Nanobody substitutions against a barstar domain protein

The target is a bacterial barstar (barnase inhibitor) domain-containing protein, and the sequence used here may be one domain of it. The binder is a nanobody (VHH) of 119 residues. All structures and binding effects described here come from computation, and none is measured.

Target sequence: MTVTVLTISLLGKRTKAEVLHVLGEVLQLGGPGGNHPVRPGGQAGWGHNWDALFDCLLNLPSGGIWGTSPPVRFPLRLVLTDVGQLAQQSPDALAVLTDLLEQTRDTYARTGRIFEFAIEA

Starting nanobody: EVQLLESGGGEVQPGGSLRLSCAASGFTVSDAQMSWYRQAPGKQREWVSVITRSGSTFYAESVKGRFTISRDNAKNTLYLQMSSLRAEDTAVYYCAKYTVERFEAEKYWGQGTLVTVKP

Predicted starting complex, target first:
């Protein structure tokens, strides 16, 4: 069985907004709108908030919420590295991110998909 | 109800060591992100260290290599092992528990324990 491993460095990321931005870039969460906030009258991106991230992560096998990104194959292991600056500057954001990833793991498990994650220094 | 009780503070000479304890009740310590903070006289409370639910640990640059955060699930206790203590480490040390609901974090604080490193 081949596990897809996605490693995303959070080096230099100190805030919720910076983490959301890098995740949006690497995982291509915005589809046709790119890594931009959703705009009135403009091409849609993605919401750049925790709820939106959760929704986007739950659509990884489908090619994102728009169906236009490359589908991510499961089993998946998402590894976040270089998390120390976030932990120091925004420990609240680290707590929320960890909880969000746990909820993502548990949600996928209900439908028989394996999503794992690690948060490393 | 959630309670956090810090202990182990005291006076120590520069270069000395102390171990702080945070006895938790009302929740399981391994089910929460737990942190140590400290507040020196006249300064803002600052983050010292965190242990995630999965056991990953992170440290403020000023204490890295000298302090170790850990937990003992059987005793439901969080620890901070401090070594190579310096005058700058003098502070009241606080244990904190993070609670996350609907993607918002809240902190629950202990009462604190004083660490004094003599000049």
């Amino acid at each position: 069985m081949t596990v897809t491993v996605l490693t995303i460095s959070l080096l230099g990321k100190r805030t919720k907004a910076e983490v959301l931005h890098v995740l949006g870039e690497v995982l291509q969460l915005g589809g046709p709108g790119g890594n931009h906030p959703v705009r009135p009258g403009g091409q849609a991106g993605w919401g750049h908030n925790w709820d939106a991230l959760f929704d986007c992560l739950l659509n990884l096998p489908s090619g994102g919420i728009w169906g236009t990104s490359p589908p991510v194959r499961f089993p998946l292991r998402l590894v976040l590295t270089d998390v120390g600056q976030l932990a120091q500057q925004s420990p609240d954001a680290l707590a929320v991110l960890t909880d969000l990833l746990e909820q993502t793991r548990d949600t996928y498990a209900r439908t028989g998909r394996i999503f794992e994650f690690a948060i490393e220094a | 109800e959630v309670q956090l009780l810090e202990s182990g503070g005291g006076e120590v000479q520069p270069g000395g060591s102390l171990r702080l304890s945070c006895a938790a009740s009302g929740f399981t310590v391994s089910d929460a992100q737990m942190s140590w903070y400290r507040q020196a006289p006249g300064k803002q409370r600052e983050w010292v260290s965190v242990i995630t639910r999965s056991g990953s640990t992170f440290y403020a640059e000023s204490v890295k290599g000298r302090f170790t955060i850990s937990r003992d699930n059987a005793k439901n206790t969080l620890y901070l092992q401090m070594s190579s203590l310096r005058a700058e480490d003098t502070a009241v040390y606080y244990c904190a528990k993070y609670t996350v609901e609907r993607f918002e974090a809240e902190k629950y604080w202990g009462q604190g324990t004083l660490v004094t490193v003599k000049p």

Numbering runs sequentially along each chain and does not follow an antibody scheme. The site on the target is mostly helical. It includes residues from Val83 to Gln103, where nonpolar Pro91, Leu94, Ala95 and Val96 lie among acidic Asp92, Asp99 and Glu102, along with a helical patch of Trp50, Asp51 and Phe54. Strand residues Phe117, Ile119 and Glu120 and the terminal Ala121 complete it. Each trial modifies the best design so far, called the parent, and is compared with it.

Trial 1. As a result of V100Y, a great deal of predicted affinity is lost. In the parent, Val100 of CDR3 rests against target Ala95, Val96 and Asp99. The tyrosine variant cannot be placed on the target with confidence, so its contacts are unknown. A plausible inference is that this position lies too close to the helix to accommodate a large ring. Valine stays.

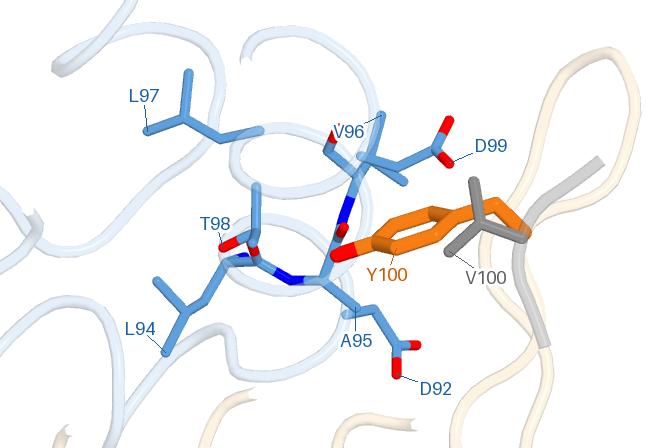
V100Y laid onto the parent's pose, with the old side chain in gray, the new one in orange and target residues, including Ala95, Val96 and Asp99, in blue. Each close-up shows one of several predicted models, with close polar atoms joined by dashes; the discussion ignores those that don't recur across predictions.

Trial 2. Predicted affinity after R53K stands above that of the parent. Arg53 in CDR2 lies against target Glu102 and forms a salt bridge with it, and lysine does the same. Either positive side chain complements this acidic spot, and the contacts do not explain the difference. R53K is carried forward.

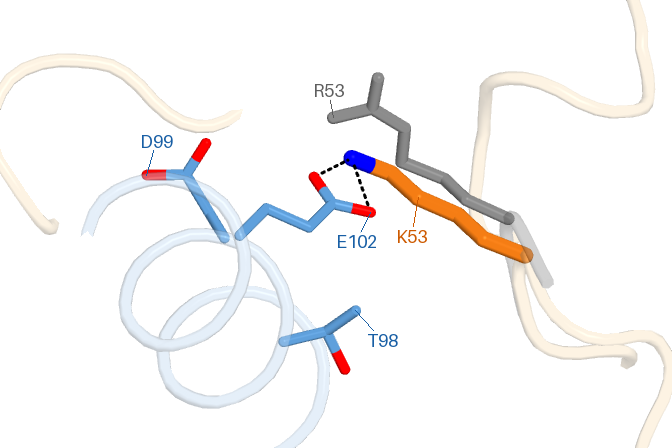
R53K beside target Thr98, Asp99 and Glu102.

Trial 3. Applied to the parent, Q33L is predicted to disfavor binding. Gln33 in CDR1 hydrogen bonds to the backbone of target Pro91 and Ala95 and packs against Leu94 and Ala95. Leucine retains only the packing with Ala95. Its side chain has no polar group to offer the backbone, so the loss may reflect missing hydrogen bonds, reduced packing or both. Glutamine stays.

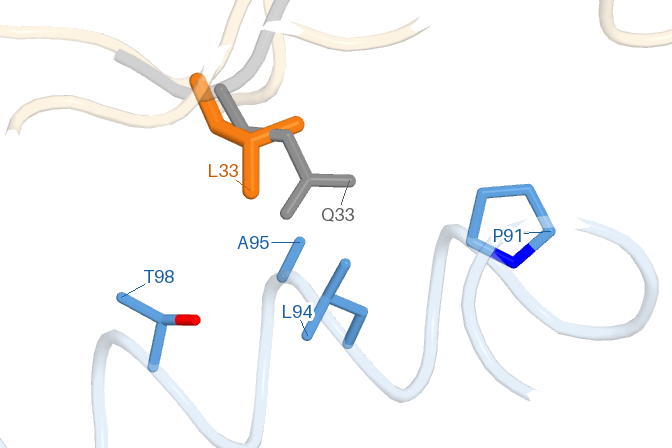
Q33L with target Pro91, Leu94, Ala95 and Thr98.

Trial 4. For Y98P, the predicted affinity is down. The ring of Tyr98 in CDR3 covers target Pro91, Asp92 and Ala95, whereas proline makes no lasting contact and the nanobody adopts a different pose. Proline both removes the aromatic surface and restricts the backbone, and either could unsettle the loop. The parent is unchanged.

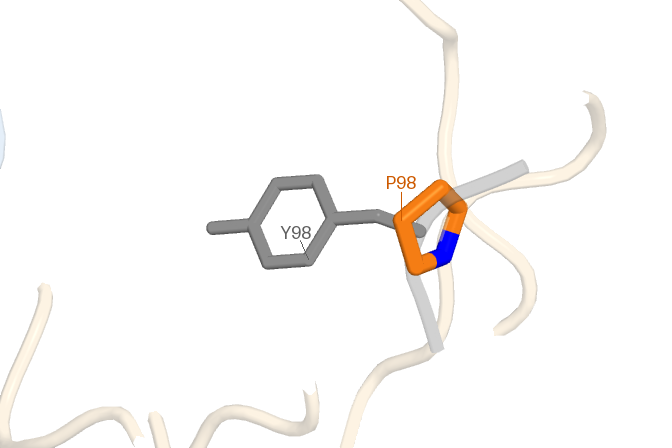
Y98P with the old binder laid onto the new pose, where no target residue is near enough to be drawn.

Trial 5. If Y98V+E104A is made, the nanobody is expected to bind worse. Of these CDR3 residues, Val98 reaches target Ala95 but gives up the tyrosine's contacts with Pro91 and Asp92, while residue 104 only grazes target Val96 as either glutamate or alanine. Binder Phe58 picks up a contact with target Leu94. The shorter side chain at 98 looks the likelier cause, although this pair alone cannot establish that. Neither substitution is kept.

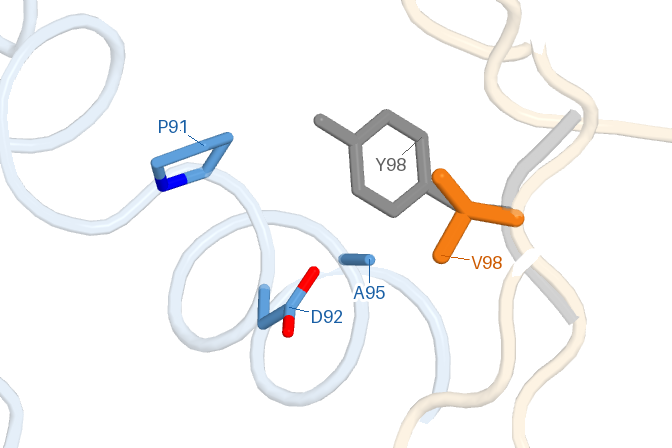
Y98V with target Pro91, Asp92 and Ala95.

Trial 6. As a result of F58D, computed affinity toward the target falls. Phe58 in CDR2 spreads across target Val83, Gly84, Ala87 and Ala121, while aspartate touches only Gly84. This largely nonpolar surface probably suits a broad ring better than a short carboxylate, which covers little and is costly to take out of water. Phenylalanine stays.

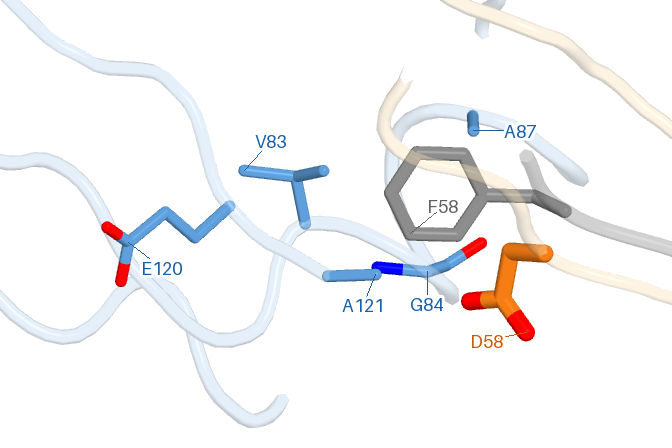
F58D among target Val83, Gly84, Ala87, Glu120 and Ala121.

Trial 7. Modelled affinity after S54T is higher than the parent's. Ser54 in CDR2 only brushes target Ile119, but threonine packs against Phe117, and binder Phe58 gains a contact with target Glu120. Threonine keeps the hydroxyl and adds a methyl group, which plausibly gives the loop a nonpolar surface to set against the aromatic ring on the strand. S54T joins R53K in the parent.

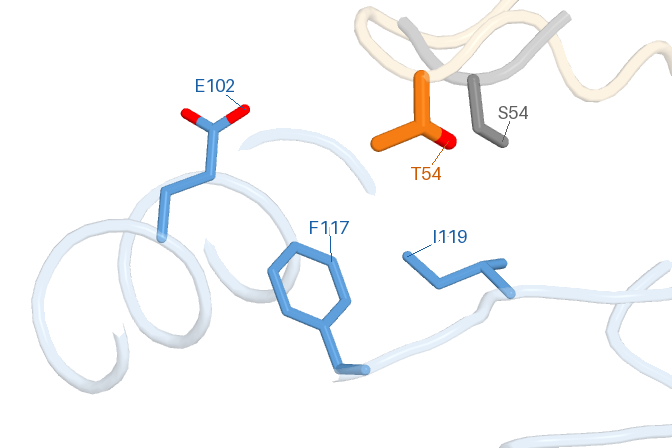
S54T near target Glu102, Phe117 and Ile119.

Trial 8. Applied alone to the new parent, Y98V disfavors predicted binding. Valine again holds target Ala95 and lets go of Pro91 and Asp92. Other loops shift too: binder Phe58 gains target Leu94, binder Gln33 loses it, and binder Thr54 comes away from target Phe117. Y98V is thus unfavorable without E104A. Together with the proline result, this suggests that the reach of the tyrosine ring along the helix matters. Tyrosine stays.

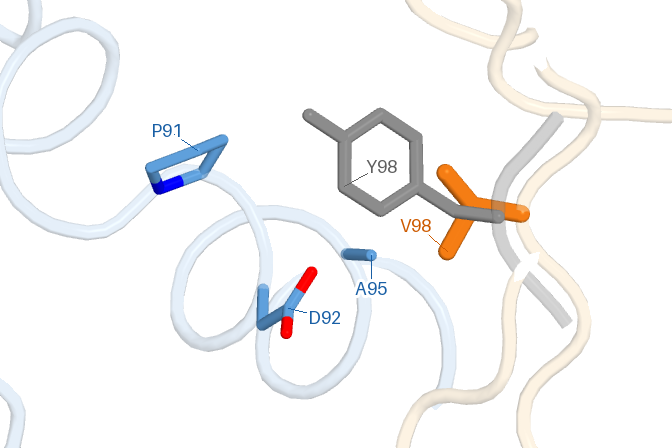
Y98V beside target Pro91, Asp92 and Ala95.

Trial 9. With Q33L+K53Y, the predicted affinity is sharply down. Leu33 again lacks the backbone hydrogen bonds and touches only target Ala95. Tyr53 packs against target Thr98, Glu102 and Phe117 and hydrogen bonds to Arg105, but the salt bridge to Glu102 is gone, as is the contact between binder Thr54 and Phe117. The new contacts apparently fail to repay the lost ones. Q33L is unfavorable alone in an earlier parent, but the share due to K53Y is not isolated. Both are dropped.

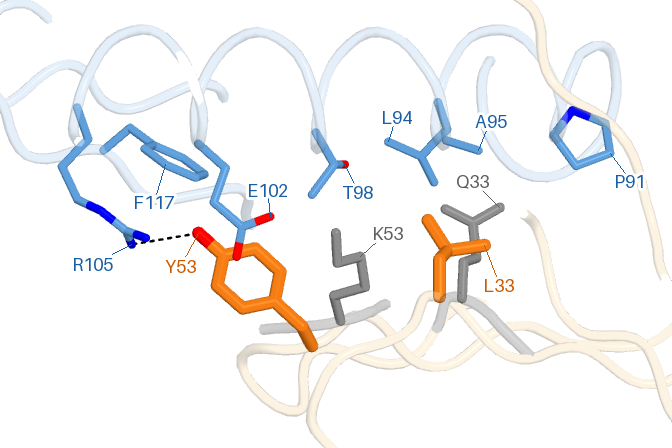
Q33L+K53Y with target Pro91, Leu94, Ala95, Thr98, Glu102, Arg105 and Phe117.

Trial 10. If A32H+T52I is made, the nanobody is predicted to bind better. Residue 32 in CDR1 has no persistent target contact as alanine or histidine. In CDR2, Thr52 scarcely reaches target Leu94, whereas isoleucine packs against Leu94 and Ile119, and binder Phe58 also gains Leu94. A hydrophobic side chain spanning helix and strand is a reasonable explanation, though an indirect effect of His32 cannot be excluded. Both substitutions enter the parent.

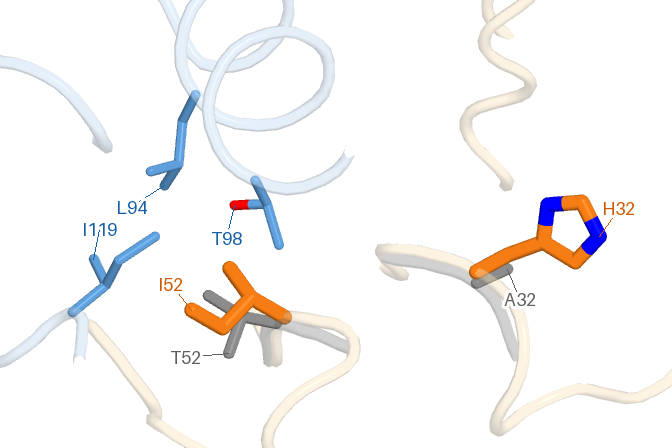
A32H+T52I with target Leu94, Thr98 and Ile119.

Trial 11. As a result of K107Y, predicted affinity is lost. Lys107 in CDR3 forms a salt bridge with target Asp92, and tyrosine finds no stable contact in its place. Binder Phe58 also loses target Leu94. Removing the positive partner of an acidic residue is the likely cost. Lysine stays.

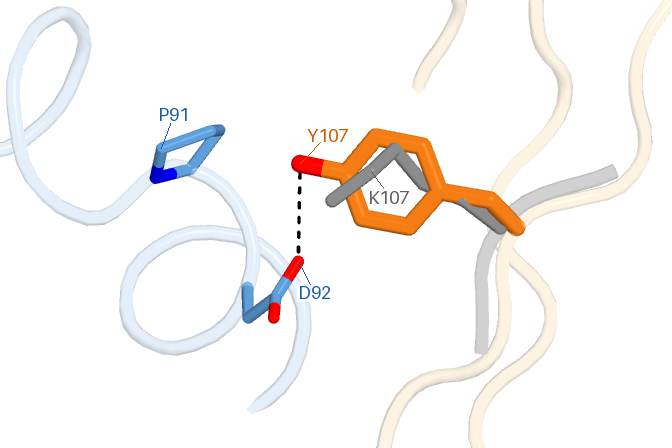
K107Y near target Pro91 and Asp92.

Trial 12. Computed affinity after K107F stands below that of the parent. The salt bridge to target Asp92 again disappears, the ring settles on nothing, and binder Phe58 loses target Leu94. An aromatic residue fares poorly with or without a hydroxyl, which supports the inference that charge is what this position contributes. The parent is unchanged.

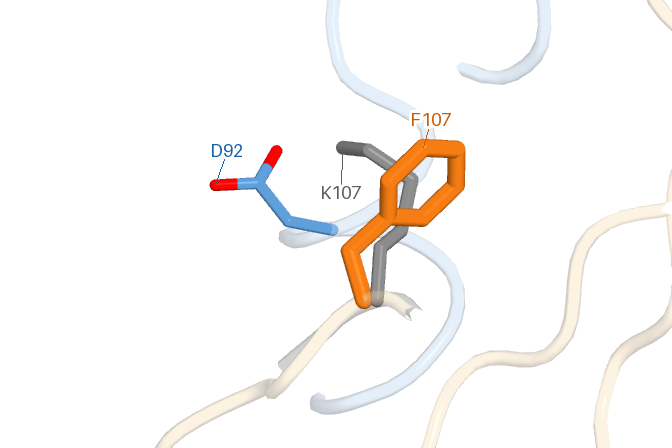
K107F beside target Asp92.

Trial 13. Applied to the parent, Q33Y+F103L is predicted to disfavor binding strongly. Tyr33 still packs against target Leu94 and Ala95 but lacks the glutamine's backbone hydrogen bonds. In CDR3, Phe103 contacts target Trp50, Asp51, Phe54, Val96 and Leu100, and leucine keeps all but Phe54. CDR2 loosens as well: Ile52 loses target Leu94, Thr54 loses target Phe117, and Lys53 loses a salt bridge that it makes to target Asp99 in this parent. A bulky ring at 33 might displace the neighboring loop, but the effects of the two substitutions cannot be separated. Neither is kept.

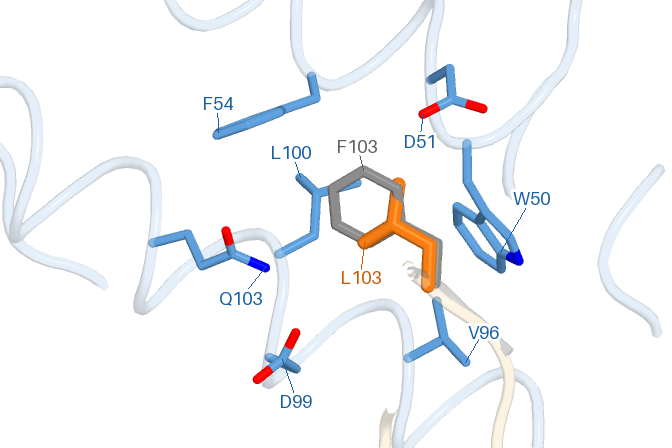
F103L with target Trp50, Asp51, Phe54, Val96 and Leu100.

Trial 14. For V50Y+F58W, the modelled affinity is far down. In CDR2, Val50 just skims target Ala87, while tyrosine packs against Leu94. Trp58 keeps target Val83, Ile119, Glu120 and Ala121 but loses the phenylalanine's contacts with Gly84, Ala87 and Leu94. Binder Gln33 gains target Thr98 but loses its hydrogen bond to Pro91, binder Ile52 leaves Leu94, and the salt bridge from binder Lys53 to Asp99 breaks. Enlarging both side chains may overcrowd this part of the interface, though neither can be singled out. Both are dropped.

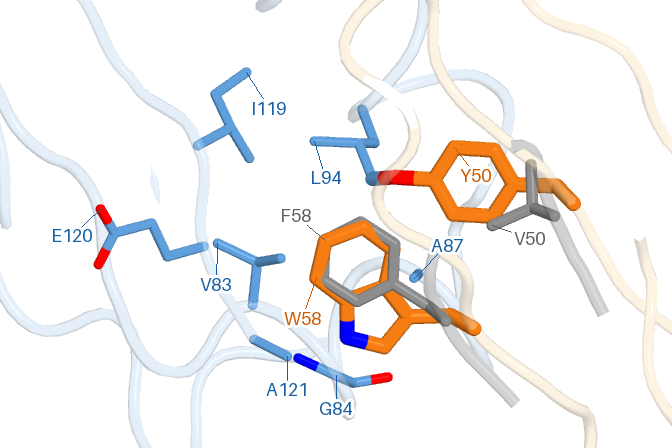
V50Y+F58W among target Val83, Gly84, Ala87, Leu94, Ile119, Glu120 and Ala121.

Trial 15. If F103E is made, the nanobody is expected to bind about equally well. Glutamate stays against target Trp50 and Asp51, loses Phe54, Val96 and Leu100, and brings its negative charge close to that of Asp51. Both changes would ordinarily be unfavorable, so the contacts do not account for the outcome. Extensive packing does not necessarily make a residue essential. With no gain, the parent keeps Phe103.

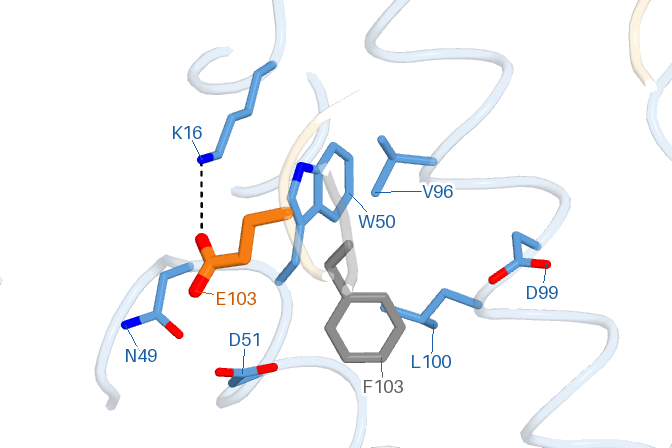
F103E with target residues including Lys16, Trp50, Asp51, Val96 and Leu100.

Trial 16. Predicted affinity after K53R stands about level with that of the parent. Lysine and arginine both form salt bridges with target Asp99 and Glu102, with lysine packing against Thr98 and arginine against Glu102. The advantage of lysine in trial 2 does not recur, suggesting that the choice between them depends on the surrounding residues. Lysine stays.

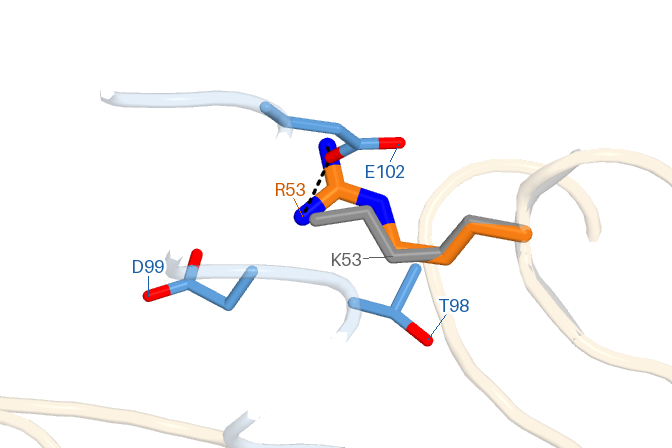
K53R beside target Thr98, Asp99 and Glu102.

Trial 17. Applied to the parent, Q33M disfavors computed binding. Methionine packs against target Pro91, Leu94 and Ala95 but makes none of the glutamine's backbone hydrogen bonds, and binder Tyr98 loses target Asp92. Because this flexible side chain of similar size preserves the local packing and still falls short, the amide seems to be what matters. The leucine and tyrosine variants fit that reading. Glutamine stays.

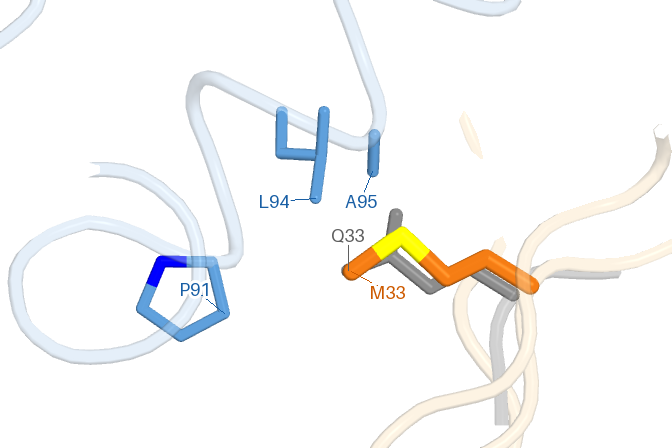
Q33M with target Pro91, Leu94 and Ala95.

Trial 18. With A105H, the predicted affinity is down. Ala105 in CDR3 sits against target Asp92, and histidine keeps that contact while adding a hydrogen bond to the same residue. The contacts do not explain the loss, although a larger polar ring could carry a cost in crowding or in shedding water. Alanine stays.

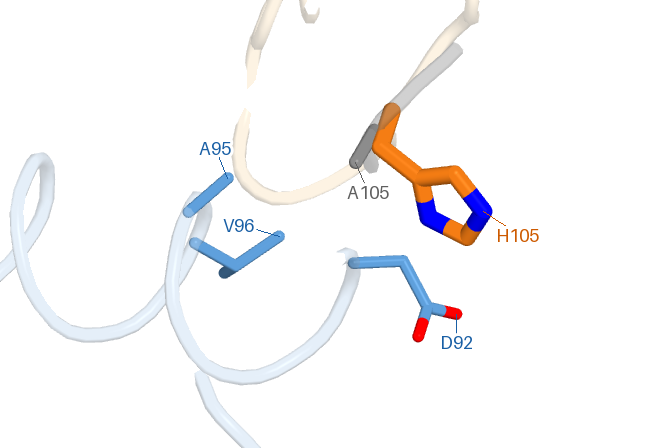
A105H near target Asp92, Ala95 and Val96.

The best design overall is the one from trial 10, carrying A32H+T52I+R53K+S54T. It is predicted to bind far better than the starting nanobody, and its interface is modelled with confidence.

Final nanobody: EVQLLESGGGEVQPGGSLRLSCAASGFTVSDHQMSWYRQAPGKQREWVSVIIKTGSTFYAESVKGRFTISRDNAKNTLYLQMSSLRAEDTAVYYCAKYTVERFEAEKYWGQGTLVTVKP

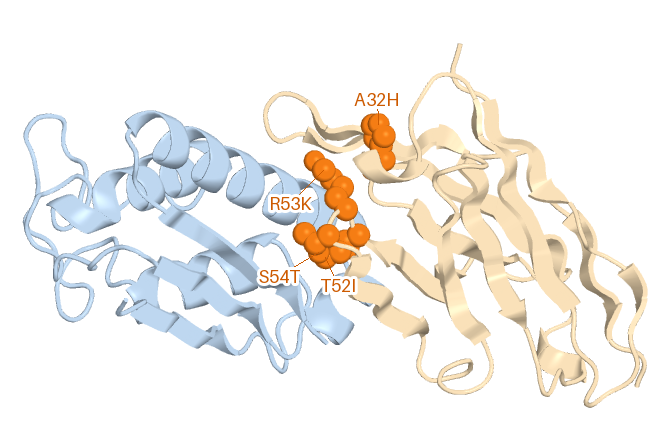
The whole final complex, with the target in pale blue, the binder in pale orange and the side chains that differ from the start as orange spheres.

Against this target, the predictions favor a binder that covers the nonpolar surface while meeting the polar groups along the helix. Glutamine at binder position 33 supplies hydrogen bonds to the target backbone at Pro91 and Ala95. Positive side chains face the target's acids, with lysine at 107 for Asp92, and lysine or, in the final background, arginine at 53 for Asp99 and Glu102. Binder Tyr98 covers target Pro91, Asp92 and Ala95, and binder Phe58 spans the surface from target Val83 and Ala87 to the terminal strand. Modest nonpolar additions in CDR2 are also favored: Thr54 against target Phe117, and Ile52, tested only together with His32, against target Leu94 and Ile119.

The predictions also favor keeping binder Val100 and Ala105 small, while position 103 tolerates glutamate despite the lost packing. They weigh against large rings at 100 or 105, enlarging 50 and 58 together, shrinking the aromatic residues at 58 or 98, and exchanging the amide at 33 or the charge at 107 for a hydrophobic side chain.